# A minibinder against a DUF7768 domain-containing protein

The target is a DUF7768 domain-containing protein from Clostridia.

Target sequence: MKLVYICSPLRGEPEKNIAKANEYAREEAMKGNCAIAPHCVFTQFLNDEVPDERWLGQEMGKALLCRCDELLVCGSIISEGMREEIKIAYENGITVLGRDLSIADIEDAVFGETEQCCEMV

Starting binder: MSREEVRRLFRELRARAEARGLKARMFWLDDMLFFRVRKGERRIQLVLVDGIVKAFRMNDRSKIERYASTEEEIIAEAEDFLESR

Co-folded model of the target and the binder:
């Protein structure tokens, strides 16, 4: 059973975003994956409005992600927080997949210019 | 190894992969330089971090992480993947 990190937005509309994260996690569970939705878990006992607890939640999320098999990008927009999680996934060899965006769209949103092989004419 | 040395090496490895008919990509994510080649479900990903190359060899069932700090080590990791089944 694969461990799948649910990468989704939280800030702005946290109650709605947590509800969406639960739906994304449910979908992965129904596919036979072990879904890990940090926004649904950490907010049960940490208050994101308290700076020390927000920092701790972010550190716990990084630790959890590094132990996952996949990071699943959910939704059609990549927030700055999601971009940081995607960056960590690539840096640590965690497979990045998209639920709503293709991998090409995700990579276009987060990568800089691709190196080209130039040949002399 | 310097960033420029690794850039040149990744370009060479991309050429070797393409000569074998494989899709290879080099890309930047912020200040990290990446090199990736796929063989179906298997892939190798190299990333330069703080003068050291992390090499990830992955498939659906496993991930192997190794470090390489010399040109010879980086070539060895990449060529082993390019030549494997």
């Amino acid at each position: 059973m694969k461990l799948v990190y649910i990468c989704s937005p939280l800030r702005g509309e946290p109650e709605k975003n947590i509800a969406k994260a639960n739906e994304y996690a449910r979908e992965e569970a129904m596919k036979g994956n072990c879904a890990i939705a940090p926004h649904c878990v950490f907010t049960q006992f940490l208050n994101d409005e308290v700076p020390d607890e927000r920092w701790l939640g972010q550190e716990m999320g990084k630790a959890l992600l590094c132990r996952c098999d996949e990071l699943l990008v959910c939704g059609s927009i990549i927030s700055e927080g999601m971009r940081e999680e995607i960056k960590i996934a690539y840096e640590n060899g965690i497979t990045v997949l998209g639920r709503d965006l293709s991998i090409a769209d995700i990579e276009d949103a987060v990568f800089g210019e691709t190196e080209q092989c130039c040949e002399m004419v | 190894m310097s960033r420029e040395e690794v850039r040149r090496l990744f370009r060479e490895l991309r050429a070797r992969a393409e000569a074998r008919g494989l899709k290879a990509r080099m890309f930047w994510l912020d200040d990290m330089l990446f090199f990736r080649v796929r063989k179906g479900e298997r892939r190798i990903q190299l990333v330069l971090v703080d003068g050291i190359v992390k090499a990830f060899r992955m498939n659906d069932r496993s991930k192997i992480e190794r470090y390489a700090s010399t040109e010879e080590e980086i070539i060895a990791e990449a060529e082993d993947f390019l030549e494997s089944r």

No experiment stands behind these structures or binding outcomes; all are computed predictions.

## The binder's first strand

Q: How does the binder mutant R7K+M26Y+D60L compare with the parent, meaning the best design so far?

A: It is predicted to underperform, so the starting binder remains the parent. There, R7 forms a salt bridge with target E115, M26 pairs backbones with the same glutamate, and loop residue D60 grazes target K2. The mutant cannot be placed reliably on the target, which leaves the cause open.

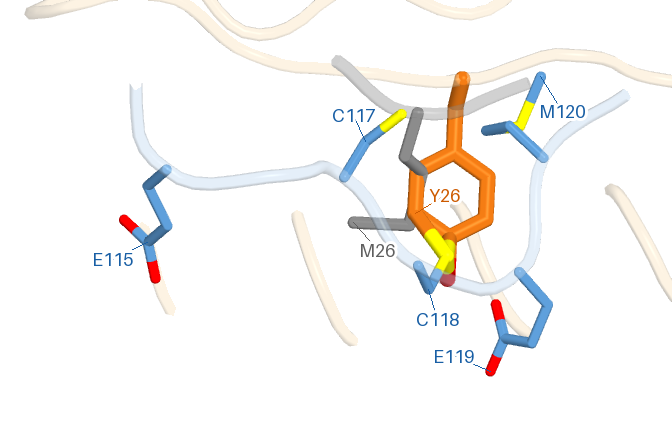
M26Y near target E115, C117 and C118, with the old side chain gray, the new one orange and target residues blue. Here and below, any dashes link polar atoms that lie close in one sampled model; the description keeps to bonds found in a majority of the models.

Q: Does W28Q+L29V damage binding?

A: No, predicted binding improves, and this mutant becomes the parent. On the first strand, Q28 keeps the backbone hydrogen bond with target G112 and trades a hydrogen bond to target E115 for packing against T114. V29 still meets target K87 and F111, while binder F27 takes over against target Y90. Several bonds to target E115 disappear. Valine's preference for strands may help, but neither swap is tested alone.

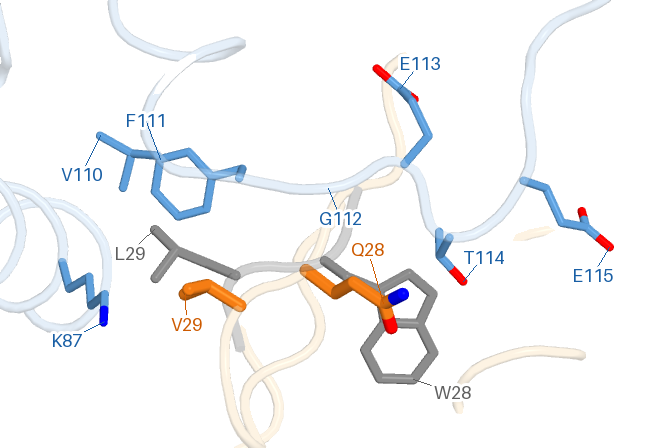
W28Q+L29V beside target K87, F111, G112 and T114.

## The first helix and the face of the sheet

Q: With R14H+F34K+K54L, would the binder hold the target more firmly?

A: No, it is expected to hold far less firmly, and no dependable binding mode emerges. In the parent, R14 pairs with target E115, K54 brushes target E91 and N92, and second-strand F34 lies against target Y90, E91 and F111. Putting a charged lysine against those aromatic rings is one plausible cost.

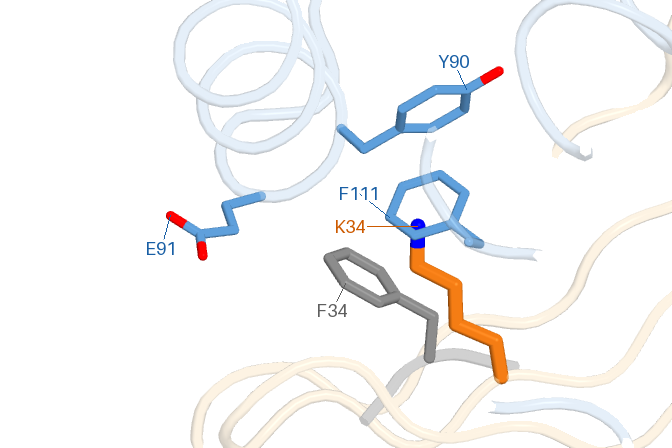
F34K beside target Y90, E91 and F111.

Q: How does R14G+F56A fare against the parent?

A: It is predicted to do far worse, and its position is uncertain. Glycine cannot make R14's salt bridge to target E115 and may loosen the binder's helix. Alanine removes the fourth-strand ring that covers target E91, N92 and G93. Either loss could matter.

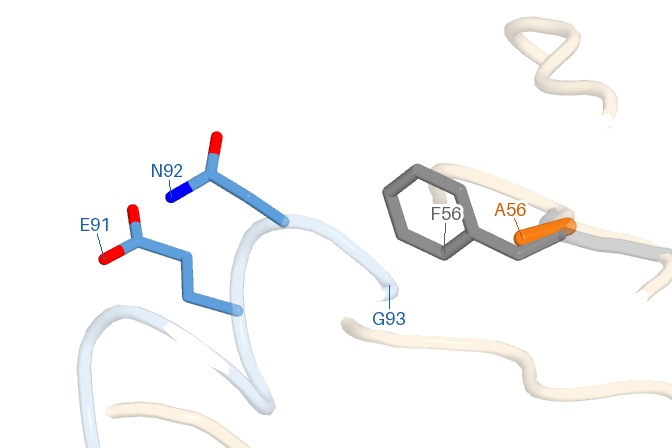
F56A laid onto the parent's pose, near target E91, N92 and G93.

Q: Is D30W+L33Q+F56M+K63T harmful to binding?

A: Yes, modelled binding suffers greatly. The parent's D30 pairs with target K87, L33 touches target T114, and F56 and K63 hold the target's turn around N92 and G93. All four side chains change character, and without a trustworthy complex the blame cannot be divided.

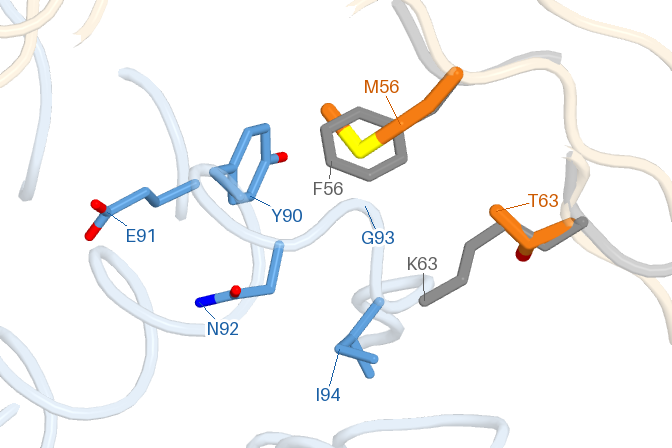
F56M+K63T laid onto the parent's pose, near target E91, N92 and G93.

Q: Would R14P+K54N give a firmer grip?

A: No, the predicted grip is far weaker, with no settled placement. Binder K54 only skims target E91 and N92, so suspicion falls more on proline, which removes the charge facing target E115 and tends to break helices.

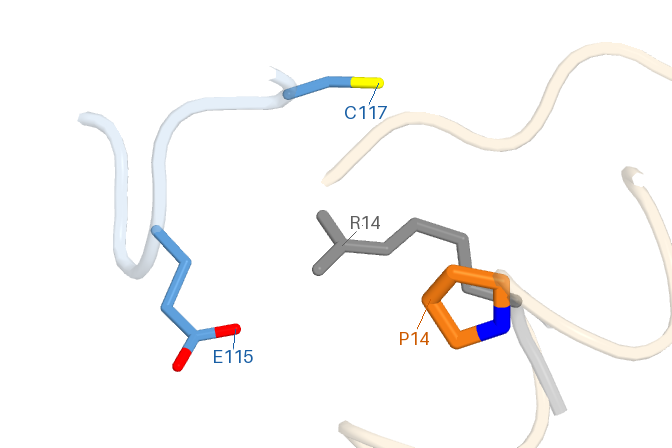
R14P laid onto the parent's pose, near target E115 and C117.

Q: What does R7Q+K54R+F56I+K63R do relative to the parent?

A: It falls far behind in the prediction and finds no convincing fit. The parent's R7 and K54 hardly reach the target, whereas F56 covers target E91 to G93 and K63 hydrogen-bonds to the backbone of target N92. Keeping position 56 hydrophobic and 63 positive is not enough here, perhaps because shape matters too.

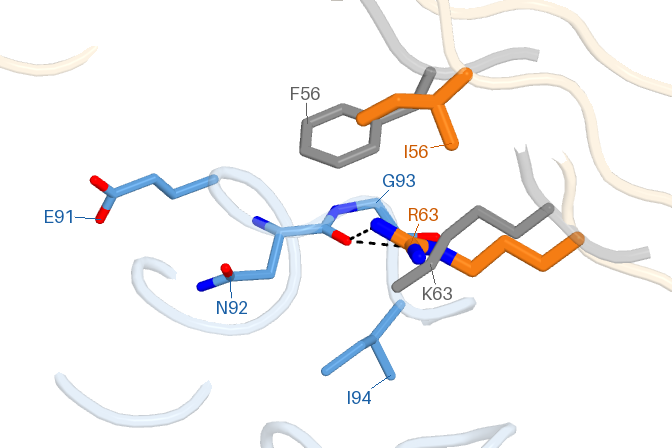
F56I+K63R beside target E91, N92, G93 and I94.

Q: Does binding suffer with F27Y+V29T+Q45G+F56L?

A: It does, severely, according to the prediction, and the docking is unclear. Binder positions 27 and 29 acquire hydroxyls where the parent presses nonpolar groups against target F111. Glycine removes Q45's means of bonding to the backbone of target Y90, and leucine replaces F56's flat ring. These costs may add up.

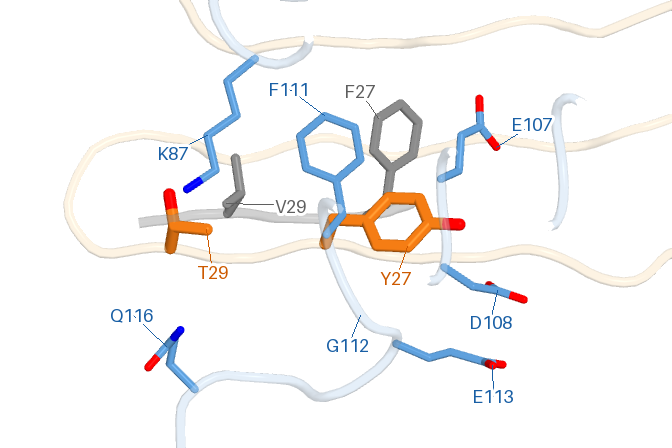
F27Y+V29T near target K87, E107 and F111.

## Along the target's stretch from E107 to E115

Q: Would the binder hold on more tightly with R7K+R11L+E18R+Q28P?

A: No, it is modelled as holding far less tightly, with no reliable orientation. Binder R7 and E18 are marginal contacts, but R11 forms a salt bridge with target E115 that leucine cannot. Proline lacks a backbone amide hydrogen and may disrupt the pairing of position 28 with target G112.

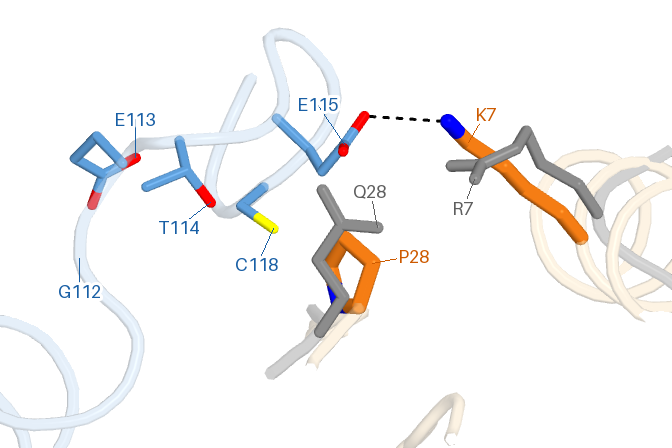
R7K+Q28P near target G112, E113, T114 and E115.

Q: How does R25Q+Q28G+K63D measure up to the parent?

A: It is expected to underperform badly, and its placement is unresolved. Glutamine removes the charge R25 offers target E107 and E113, glycine may slacken the strand beside target G112, and aspartate cannot donate K63's hydrogen bond to the backbone of target N92.

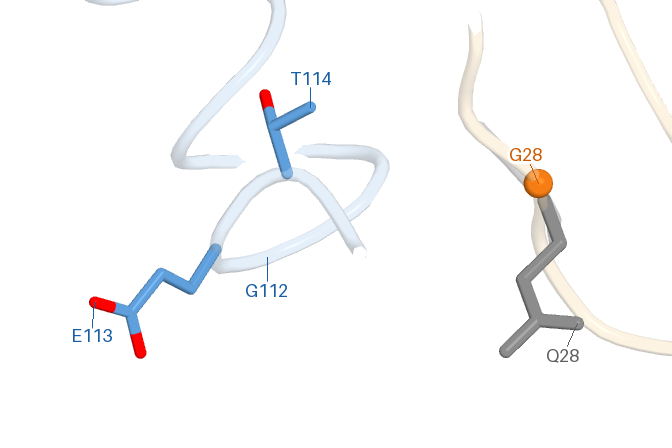
Q28G beside target G112, E113 and T114.

Q: Does R7K+R36V impair binding?

A: Yes, computed binding drops sharply. Neither new side chain keeps a steady hold on the target. Binder R7 only grazes target T114 in the parent, so R36's lost salt bridge with target E107 is the likelier cause. New bridges from binder R38 to target E107 and binder R25 to target D108 do not compensate.

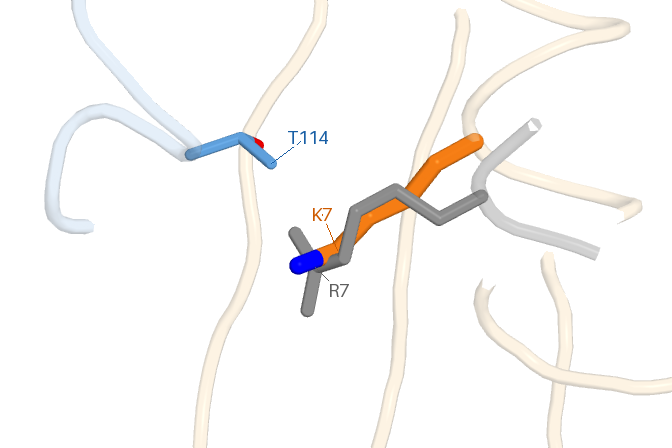
R7K near target T114.

Q: Would R36Q+F56N strengthen the hold?

A: No, the expected hold is far weaker, and no clear complex forms in the model. Neutral amides replace both the charge facing target E107 and the ring over target E91 to G93, so the two effects cannot be separated.

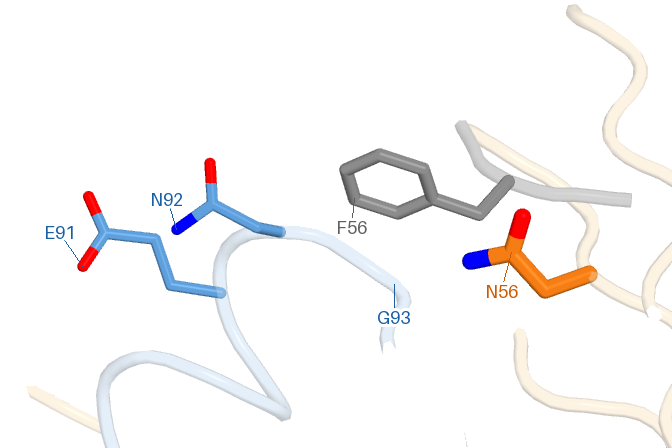
F56N beside target E91, N92 and G93.

Q: Where does R7A+M26V+F27M+R36K stand against the parent?

A: It is predicted to outperform it and becomes the new parent. K36 keeps the salt bridge with target E107, suggesting that positive charge is what valine and glutamine lack here. Flexible M27 retains target Y90 and F111 and also reaches E107. V26 stays against target T114, while A7 makes no lasting contact.

Elsewhere, binder R25 gains a bridge to target D108 and binder K54 bonds to the backbone of target E91, while binder R11 loses its bridge to target E115 and binder L33 leaves target T114. No single swap can claim the gain.

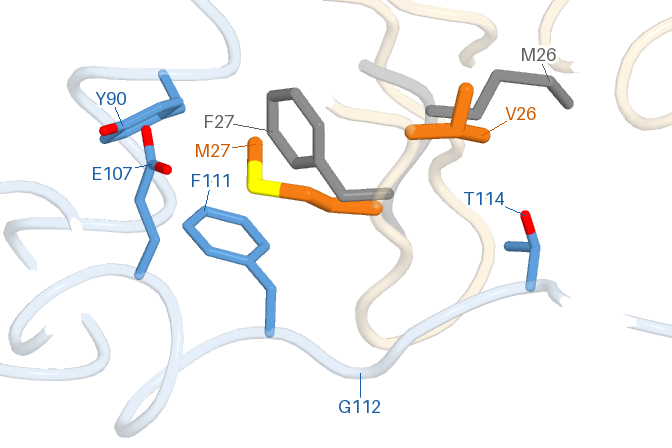
M26V+F27M beside target Y90, E107, F111 and T114.

## The binder's amino terminus and third strand

Q: Does S2M+E4R hurt binding?

A: No, predicted binding is about the same, and the parent stays. Neither position, at the start of the binder, steadily touches the target before or after. Binder K54's hydrogen bond to target E91 disappears without evident cost.

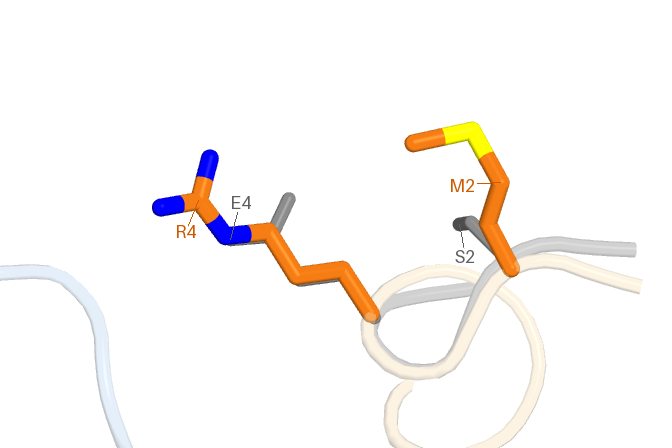
S2M+E4R, with no target residue close enough to draw.

Q: Would E4R+L48Y+V49K make the binder hold more firmly?

A: Yes, it is predicted to hold more firmly, and all three swaps carry forward. On the third strand, V49 scarcely reaches target E91, whereas the longer, positive K49 forms a salt bridge with it. Binder F34 gives up its own contact with that glutamate. R4 and Y48 make no steady target contact, so K49 is the likeliest contributor, though it is not tested alone.

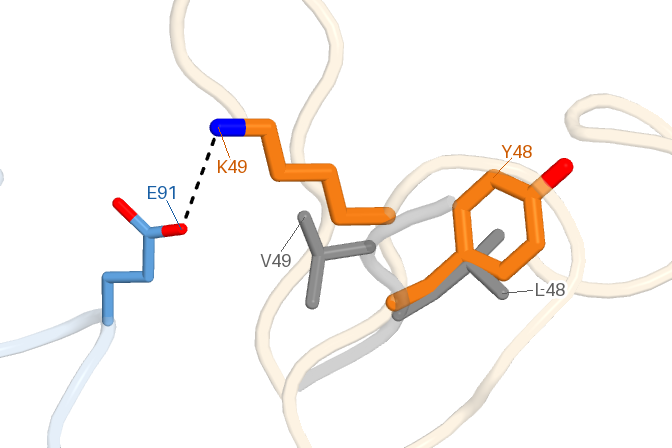
L48Y+V49K with target E91.

## The sheet facing the target's helices and turn

Q: How does V29E+K63D perform next to the parent?

A: Its modelled performance is far worse. E29 keeps the packing against target K87 and F111 and adds salt bridges to target R83 and K87. However, D63 lets go of target N92 and G93, and binder K54 and F56 lose contacts with target E91. The new bridges apparently cannot offset a looser hold on the turn, though placing a charge beside target F111 may also cost something.

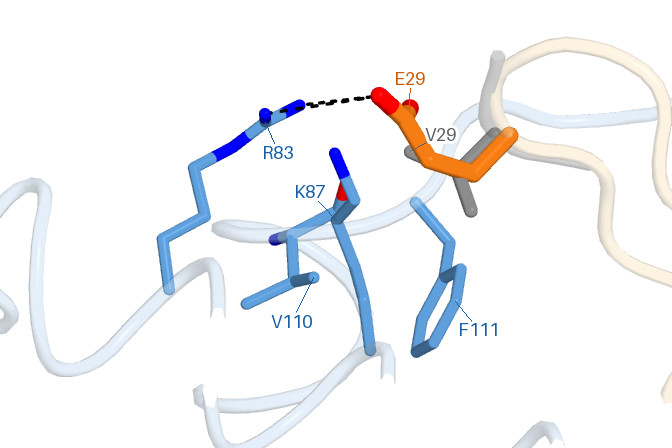
V29E beside target R83, K87 and F111.

Q: Does R25N+M32Q+K49H weaken binding?

A: Yes, by a large margin in the prediction. Short, neutral N25 loses the salt bridges with target E107 and D108, and H49, likely uncharged, loses the one with target E91. Q32 still rests on that glutamate, which points toward the missing positive charges as the problem.

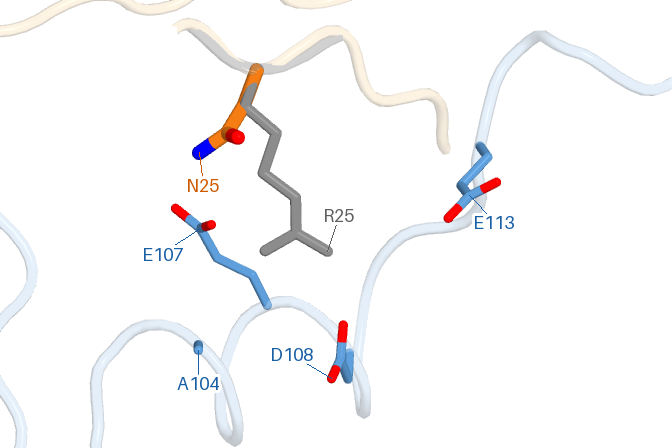
R25N near target A104, E107, D108 and E113.

Q: With M32N+V47W, would the grip be tighter?

A: No, it is expected to be looser. W47 reaches target Y90, E91 and F111 where valine hardly makes contact, but N32 leaves target E91. Binder M27 and Q45 also lose their contacts with target Y90, and binder F34 loses target F111. The bulky tryptophan may be crowding out its neighbours.

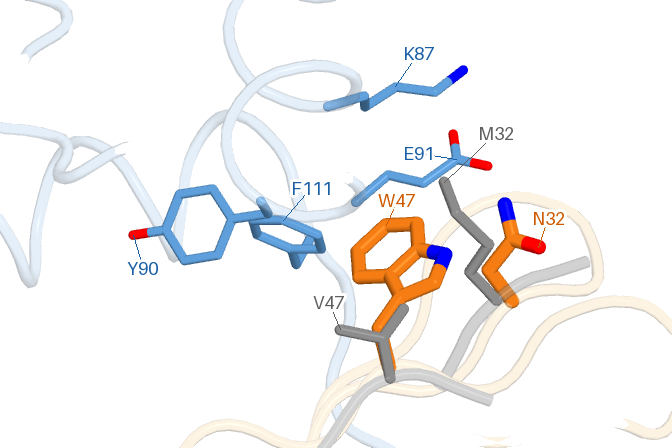
M32N+V47W beside target K87, Y90, E91 and F111.

Q: How does R43T+V47M+K54E+F56L compare with the parent?

A: It is predicted to underperform, so the parent stays. M47 gains packing against target E91, but T43 loses the hydrogen bond to target T95, and E54 loses the one to the backbone of target E91 while bringing a like charge near it. L56 covers only target G93, where phenylalanine spans E91 to G93, and binder M27 slips off target Y90. The losses seem to outweigh the gain.

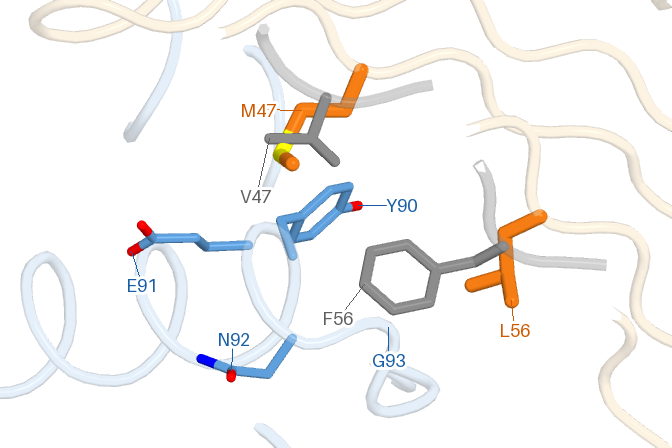
V47M+F56L beside target Y90, E91, N92 and G93.

## The whole interface

The best design is the E4R+L48Y+V49K mutant, which is predicted to bind far better than the starting binder. In full, it carries E4R+R7A+M26V+F27M+W28Q+L29V+R36K+L48Y+V49K.

Final binder: MSRREVARLFRELRARAEARGLKARVMQVDDMLFFKVRKGERRIQLVYKDGIVKAFRMNDRSKIERYASTEEEIIAEAEDFLESR

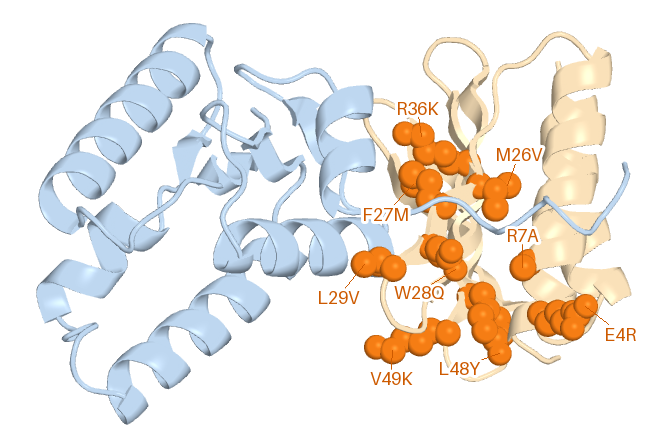
The final complex, with the target pale blue, the binder pale orange and side chains that differ from the start as orange spheres.

The predictions favor a binder sheet that pairs its backbone with target G112 through Q28 and covers target Y90 and F111 with the nonpolar group of M27, V29 and F34. At the target's turn from E91 to G93, they favor the flat ring of binder F56, with K63 donating a hydrogen bond to the backbone.

Around that core, they favor complementary charges: binder R25 and K36 at target E107, R25 also at target D108, K49 at target E91, and D30 at target K87. Binder R43 and Q45 add hydrogen bonds to target T95 and Y90.

Since every mutant combines swaps, the cautions are inferences. The predictions argue against removing positive charge at binder positions 25, 36 or 49, replacing F56 or K63, putting glycine or proline at 14 or 28, and adding bulk at 47 at the expense of established contacts.